# Side-chain replacements in a minibinder against a RusA family endodeoxyribonuclease

The surface covered by this binder comprised an exposed β-strand edge, a neighboring helix and the largely hydrophobic groove between them. It belonged to a RusA family crossover junction endodeoxyribonuclease from the Burkholderia cepacia complex. All structures and binding effects described here were predicted by computation, and none was measured experimentally.

Target sequence: VTTYTPEKTERYENLVKLAARAAMRSTEPYAGPIRLIVHIGVPIPTSWSQRRQREAAAGAIGATKKPDADNVVKALKDGMNGVVYVDDGQVVDLWVSKRYARTPGVRIEAIELNLKSA

Starting binder sequence: DRSIIIHLKEESLIKLARESIKKYPKYASKIARRLISYVKFAIDMWVLSSNVDKLFREIRKYLNMQ

Predicted complex (target, then binder):
């Protein structure tokens, strides 16, 4: 079997990179320490009852199925590398949540912190 | 502090498609095909809805070019 999983990951990373380039516009990659804040909104199954869908939207049901939040974050960081920041080693704070959402998607806030360099 | 926000959701991807095609109209069909491919894998990762009909309707305008 050809490397379908790595190829799929690469395509997602390219989507992330494209969106990151658009967000940065003409700004050079940040060189300082970075805080990443990531909100992962996964789709609410349409097969669930209306009551269960409302509970999911209200945050009462844990989004415990795939994707794994750390795998998503890895792909996001790889896609931002060389675009938002020079190297992902710059990321000193990482805040991640994964919740059901009526509008699925990922929101990333990348903040260059005003911290002294080591 | 400097900061930016990146959105990977249906509405933001529609905007990205429009802006990219406006900037490079000669490559509209190529941009559209690439975005469809990327969105397919975002659905496979369960971070977009399987129902992205508005996004695909928007992008399909450019696949056939005038």
């Amino acid at each position: 079997v050809t490397t379908y999983t790595p190829e799929k990951t690469e395509r997602y990373e390219n989507l992330v990179k494209l969106a990151a380039r658009a967000a940065m516009r003409s700004t050079e990659p940040y060189a300082g320490p970075i805080r990443l804040i990531v909100h992962i909104g996964v789709p609410i199954p349409t097969s669930w009852s209306q009551r269960r869908q409302r509970e999911a939207a209200a945050g009462a049901i844990g989004a415990t199925k795939k994707p794994d939040a750390d795998n998503v974050v890895k792909a996001l960081k790889d896609g931002m590398n060389g675009v938002v920041y020079v190297d992902d080693g710059q990321v000193v704070d990482l805040w991640v949540s994964k919740r059901y959402a009526r509008t699925p998607g990922v929101r990333i806030e990348a903040i260059e912190l005003n911290l002294k360099s080591a | 502090d400097r900061s930016i926000i990146i959105h990977l959701k249906e509405e933001s991807l529609i905007k990205l498609a429009r802006e990219s095609i406006k900037k490079y109209p000669k490559y509209a069909s190529k941009i559209a095909r690439r975005l469809i491919s990327y969105v397919k894998f975002a659905i496979d990762m369960w971070v977009l809805s399987s129902n992205v009909d508005k996004l695909f309707r928007e992008i399909r305008k450019y696949l056939n070019m005038q």

The 66-residue binder paired its N-terminal strand with the target's edge through backbone hydrogen bonds to target Val106, Ile108, Ala110 and Glu112. Its first two helices lay against the target helix bearing Tyr12, Leu15 and Leu18. Each variant carried one replacement in the binder and was compared with the running best, initially the starting design.

## 1. Ile4Phe

Ile4Phe left predicted affinity about the same and was not kept. In the binder's strand, isoleucine rested against target Met24, Val84 and Ala110. Phenylalanine preserved these contacts and added target Ala23 and Tyr30. Losses elsewhere may have offset the gain: binder Ile6 left target Met80, and binder Val47 lost its backbone hydrogen bond to target Gly105.

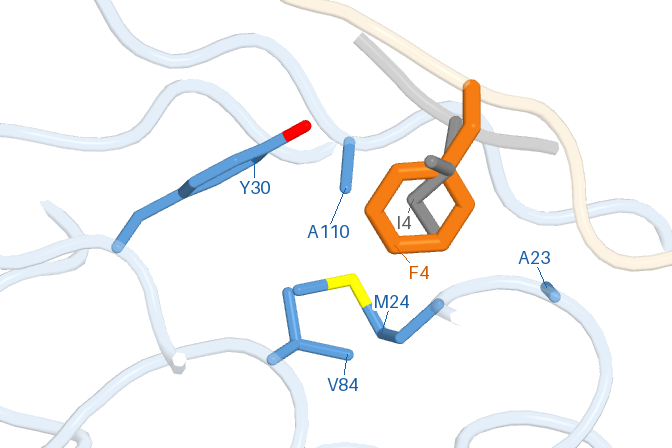
Ile4Phe, with the old side chain in gray, the new one in orange and target Ala23, Met24, Tyr30, Val84 and Ala110 in blue. Dashes in these pictures mark polar contacts in a single prediction; the text counts only contacts that most of the models share.

## 2. Ile6Met

The calculation was indifferent to Ile6Met, so isoleucine stayed. Both strand residues contacted target Ala19, Ala20, Met80 and Ile108. Flexible, nonpolar methionine apparently filled the same space, and new contacts from binder Ile4 to target Ala23 and binder Leu8 to target Ile108 brought no clear benefit.

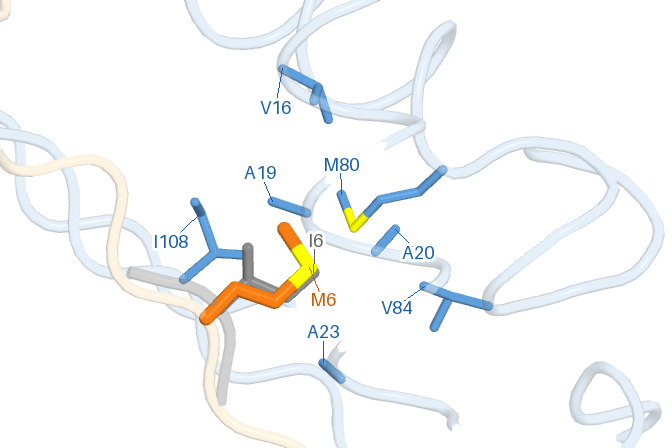
Ile6Met beside target Ala19, Ala20, Met80 and Ile108.

## 3. Leu8Ala

Leu8Ala was strongly disfavored by the calculation and was discarded. Just beyond the binder's strand, leucine nestled against target Val16 and Val106. With alanine, the binder could not be placed reliably, suggesting that a methyl group was too small to fill this part of the groove.

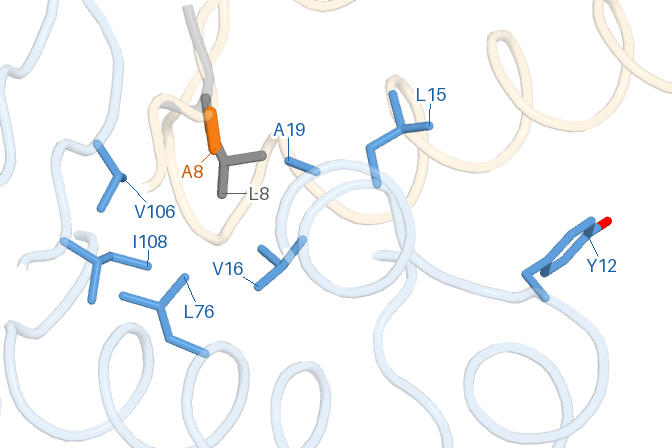
Leu8Ala among target Tyr12, Val16, Leu76, Val106 and Ile108.

## 4. Ser49Leu

Ser49Leu was expected to leave affinity essentially unchanged and was set aside. The loop serine touched target Pro104, whereas leucine found no lasting partner, and the backbone bond between binder Val47 and target Gly105 disappeared. The added hydrophobic surface seemingly went unused.

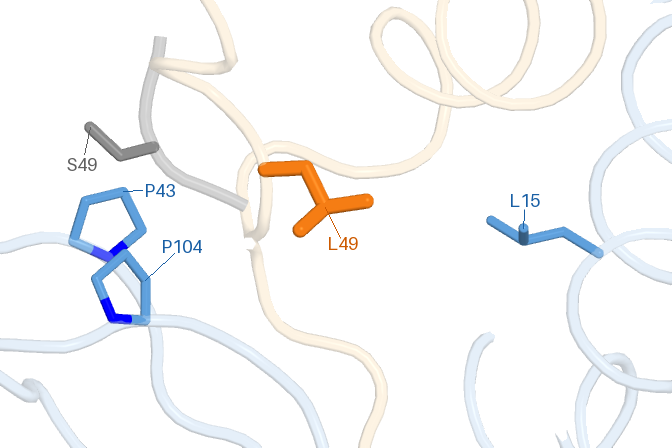
Ser49Leu with target Pro43 and Pro104.

## 5. Leu48Phe

Leu48Phe was neither favored nor disfavored, and the running best stood. Leucine in this binder loop only grazed target Pro43 and Pro104, and phenylalanine grazed Pro43 alone, so the ring probably had little target surface to bury.

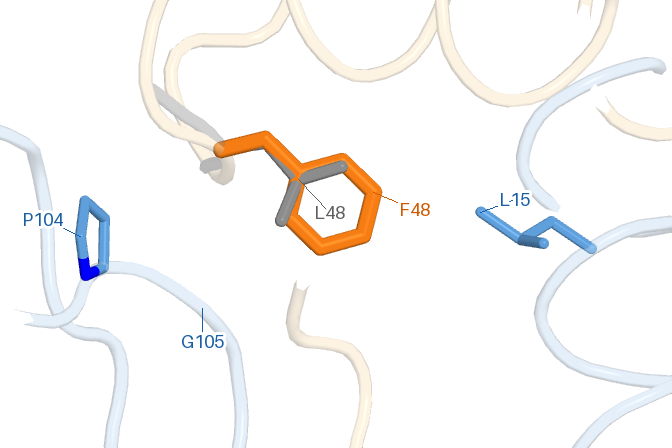
Leu48Phe with target Pro104 and Gly105.

## 6. Arg2Met

Arg2Met was expected to reduce affinity and was rejected. At the start of the binder's strand, arginine lay against target Tyr30 and formed both a salt bridge and a backbone hydrogen bond with target Glu112. The variant gave no dependable binding arrangement. Loss of the charge pair was a plausible cause, since methionine is neutral.

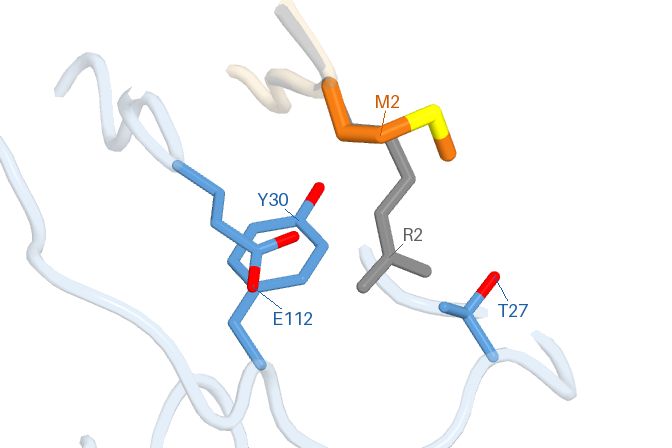
Arg2Met near target Thr27, Tyr30 and Glu112.

## 7. Ile4Trp

The calculation heavily disfavored Ile4Trp, and isoleucine remained. The binder's position became uncertain, leaving no new contacts to inspect. The pocket formed by target Met24, Val84 and Ala110 had accepted phenylalanine, so the larger indole probably exceeded the available room.

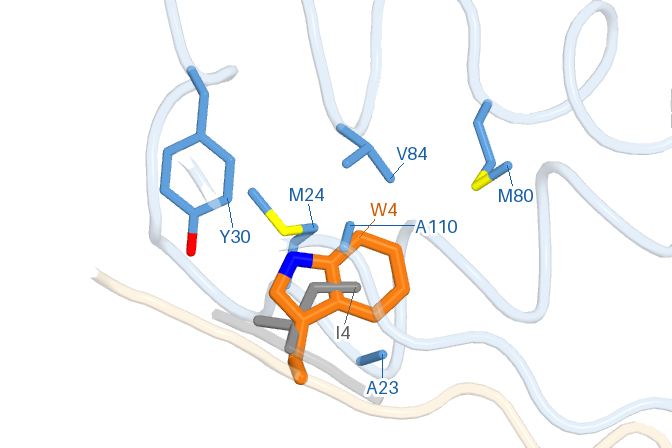
Ile4Trp among target Met24, Tyr30, Val84 and Ala110.

## 8. Asp1Trp

Asp1Trp made little difference to predicted affinity and was not adopted. At the binder's N-terminus, tryptophan kept aspartate's contact with target Ile111 but lost its hydrogen bond to the backbone of target Asn114. The salt bridge from binder Asp44 to target Lys8 also vanished, suggesting that neither polar interaction was essential.

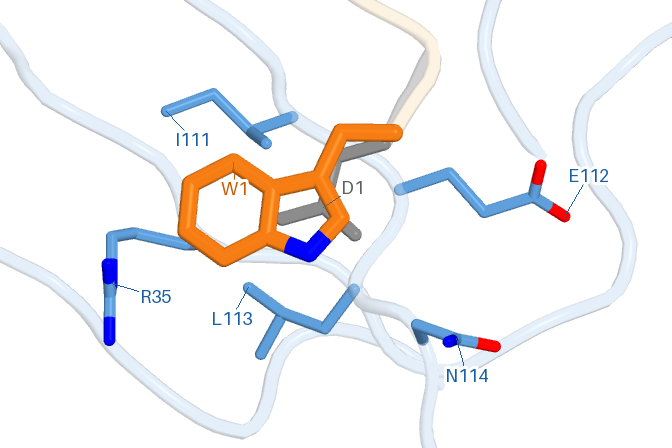
Asp1Trp beside target Ile111 and Asn114.

## 9. Leu8Phe

A reduction in affinity was expected for Leu8Phe, so leucine was retained. No trustworthy model showed how phenylalanine would meet leucine's partners, target Val16 and Val106. Together with the alanine result, this implied a closely fitted site, poorly suited to either a short side chain or a rigid ring.

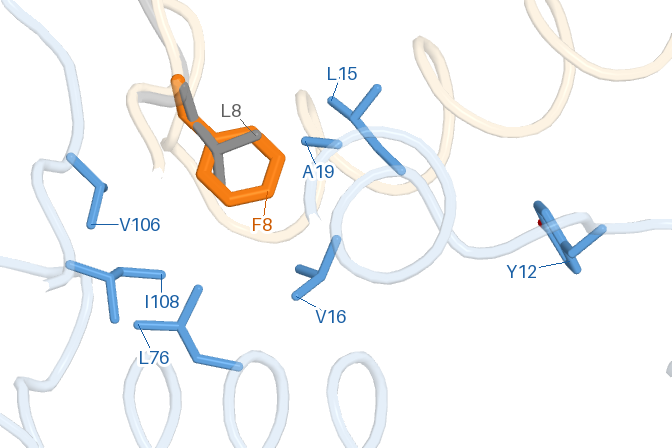
Leu8Phe among target Val16, Leu76, Val106 and Ile108.

## 10. Tyr38Trp

Tyr38Trp came out level in the calculation and was not carried forward. From the binder's second helix, tyrosine contacted target Asn14, Leu15 and Leu18. Tryptophan retained these and also reached target Glu13, hydrogen bonding to its backbone. However, binder Phe41 shifted from target Arg11 to Asn14, binder Ala42 shifted from target Tyr12 to Leu15, and binder Asp44 lost its salt bridge. The exchanges apparently balanced.

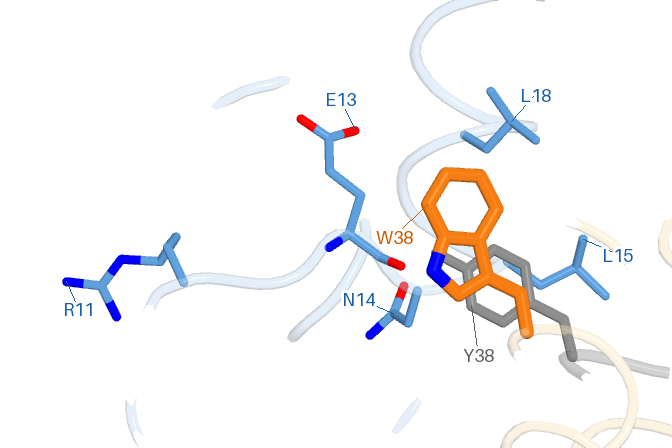
Tyr38Trp with target Glu13, Asn14, Leu15 and Leu18.

## 11. Trp46Gly

Trp46Gly was strongly favored by the calculation and became the running best. In the loop after the binder's second helix, tryptophan had leaned on target Pro67, while glycine merely brushed target Val42, Pro43 and Pro67. These contacts did not explain the gain. Removing a bulky ring may have relieved crowding, or glycine's backbone freedom may have let the loop settle more comfortably.

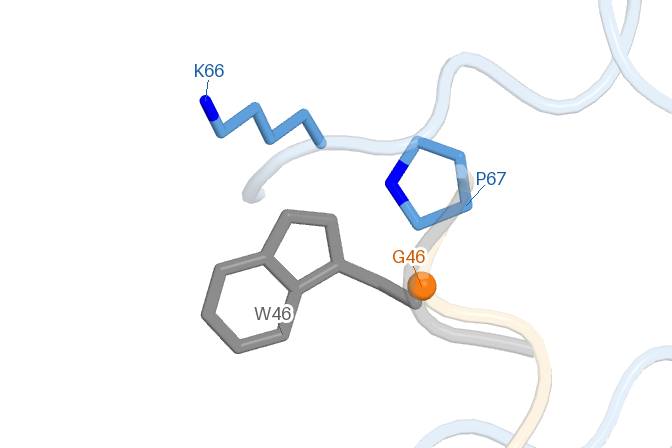
Trp46Gly near target Lys66 and Pro67.

## 12. Lys9Asp

Lys9Asp was expected to enhance affinity and joined Trp46Gly in the running best. In the loop following the binder's strand, both residues only skimmed target Thr103 through Val106. With no change in contacts, the benefit might have reflected the charge reversal, or aspartate's ability to stabilize the start of the adjoining binder helix.

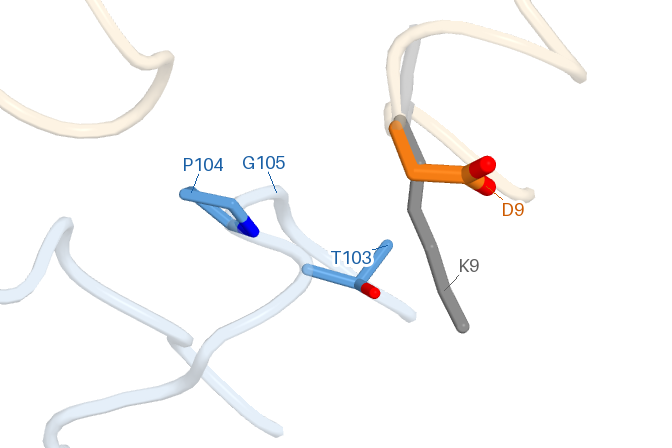
Lys9Asp beside target Thr103, Pro104 and Gly105.

## 13. Ile6Tyr

The calculation disfavored Ile6Tyr, which was dropped. Tyrosine kept isoleucine's contacts and added target Ala23, while binder Leu8 gained target Ile108. Binder Ile4, however, no longer packed against target Ala110. Because methionine had been tolerated, the rigid ring or its polar hydroxyl probably fitted this nonpolar groove less well.

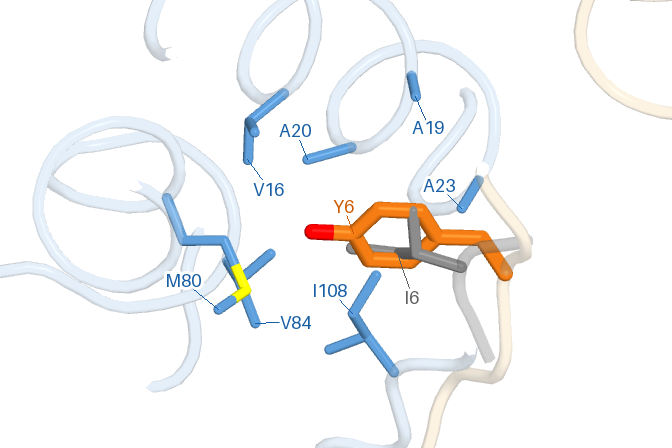
Ile6Tyr among target Ala19, Ala20, Ala23, Met80 and Ile108.

## 14. Asp1Ile

No appreciable change in affinity was expected from Asp1Ile, and aspartate stayed. Isoleucine traded the packing against target Ile111 and the bond to target Asn114 for glancing contacts with target Ile111 and Glu112. As with tryptophan, the terminal side chain seemed to matter little.

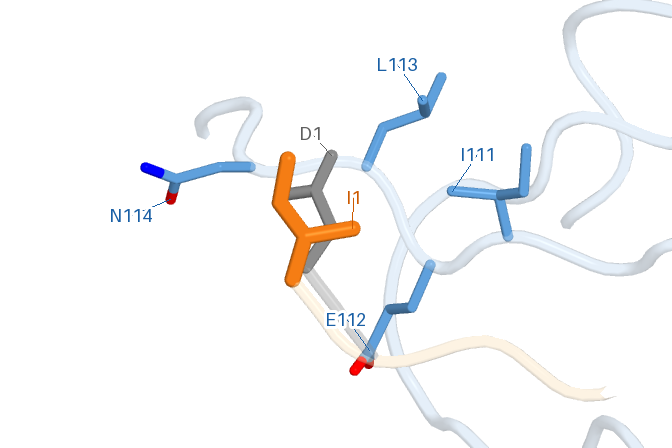
Asp1Ile near target Ile111, Glu112 and Asn114.

## 15. Glu10Gln

Glu10Gln was disfavored by the calculation and was not kept. Both residues, in the binder's first helix, made only marginal contact with target Pro104, so the interface offered no direct explanation. Glutamate's negative charge may have stabilized the helix's N-terminal end.

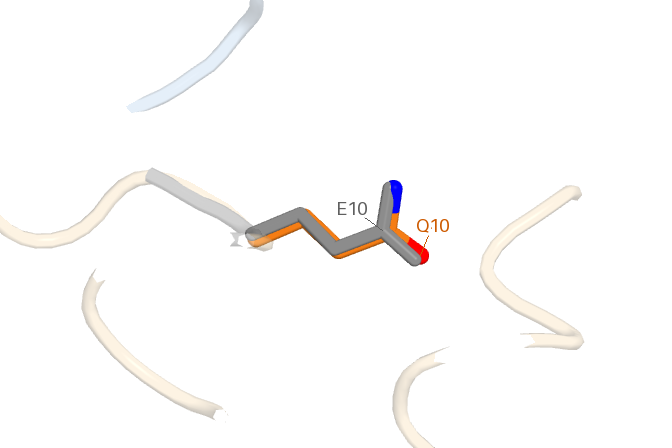
Glu10Gln, with no target residue near enough to be drawn.

## 16. Leu13Met

Leu13Met was expected to reduce affinity sharply and was discarded. Either side chain reached from the binder's first helix to target Leu15, leaving the large penalty unexplained by contacts. Branched leucine may have braced the helix more effectively than flexible methionine.

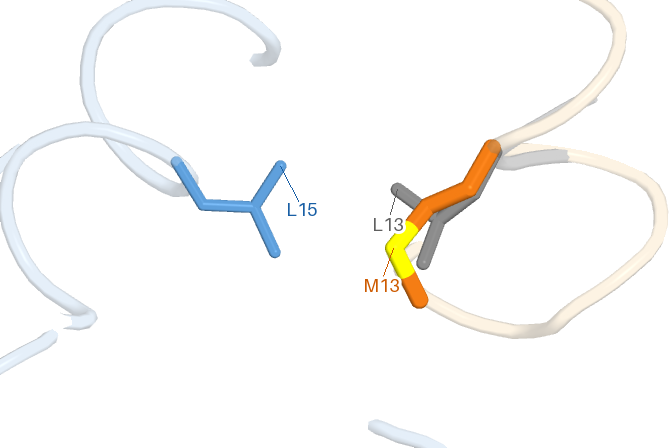
Leu13Met beside target Leu15.

## 17. His7Asn

His7Asn was neutral in the calculation, leaving the running best unchanged. Histidine in the binder's strand lay against target Arg107, whereas asparagine scarcely reached target Val106 and Arg107. The ring's contact therefore appeared to contribute little.

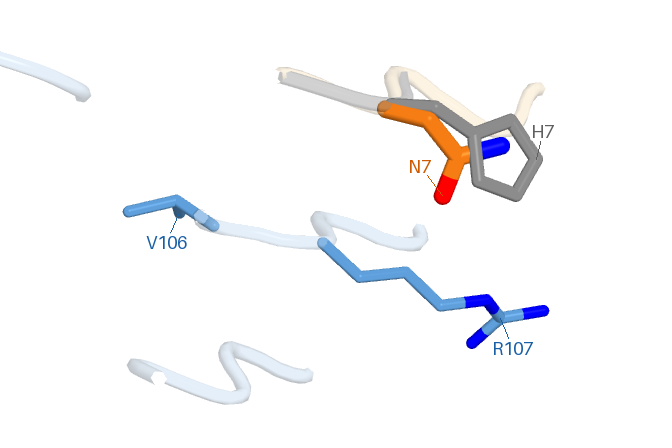
His7Asn with target Val106 and Arg107.

## 18. Tyr38Gln

The calculation favored Tyr38Gln, and it was carried forward. In the running best, tyrosine had contacted target Asn14 and Leu15. Glutamine kept target Leu15, gained target Glu10 and hydrogen bonded to the backbone of target Thr9. Tryptophan had also formed a backbone bond without benefit, so the advantage probably lay in how the slimmer amide fitted this polar end of the target helix.

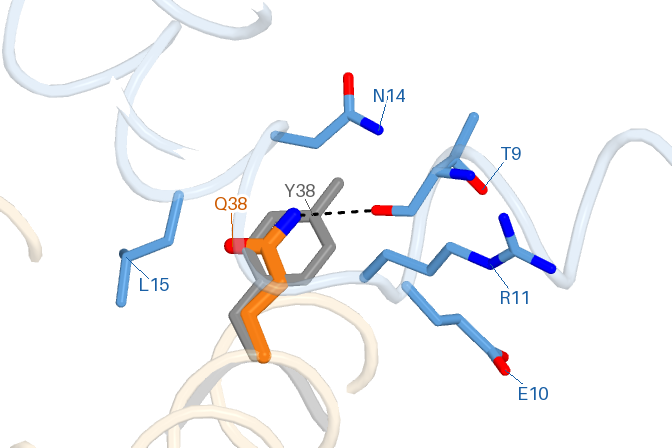
Tyr38Gln with target Thr9, Glu10, Asn14 and Leu15.

## The final design and the target's preferences

The best design overall was Lys9Asp + Tyr38Gln + Trp46Gly. It was strongly favored over the start, and its interface was predicted with confidence.

Final binder sequence: DRSIIIHLDEESLIKLARESIKKYPKYASKIARRLISQVKFAIDMGVLSSNVDKLFREIRKYLNMQ

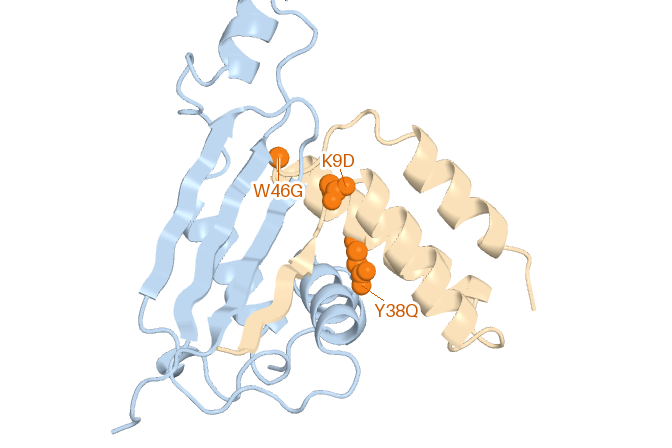
The final complex, with the target in pale blue, the binder in pale orange and Lys9Asp + Tyr38Gln + Trp46Gly marked by orange spheres.

The predictions favored a binder strand paired with the target's edge and carrying nonpolar side chains sized to the groove: isoleucine or phenylalanine at position 4, isoleucine or methionine at 6, and leucine at 8. They also preferred binder Arg2 opposite target Glu112 and binder Leu13 against target Leu15. Binder Phe41, Ala42, Met45 and Val47 surrounded target Tyr12, although these positions were never varied.

Around this core, the calculation favored glycine at binder position 46, glutamine at 38 and acidic residues at 9 and 10. Positions 1, 7, 48 and 49 tolerated the replacements tried. The predictions argued against tryptophan at 4 or 46, tyrosine at 6, alanine or phenylalanine at 8, methionine at 13, and removal of the charge at 2 or 10.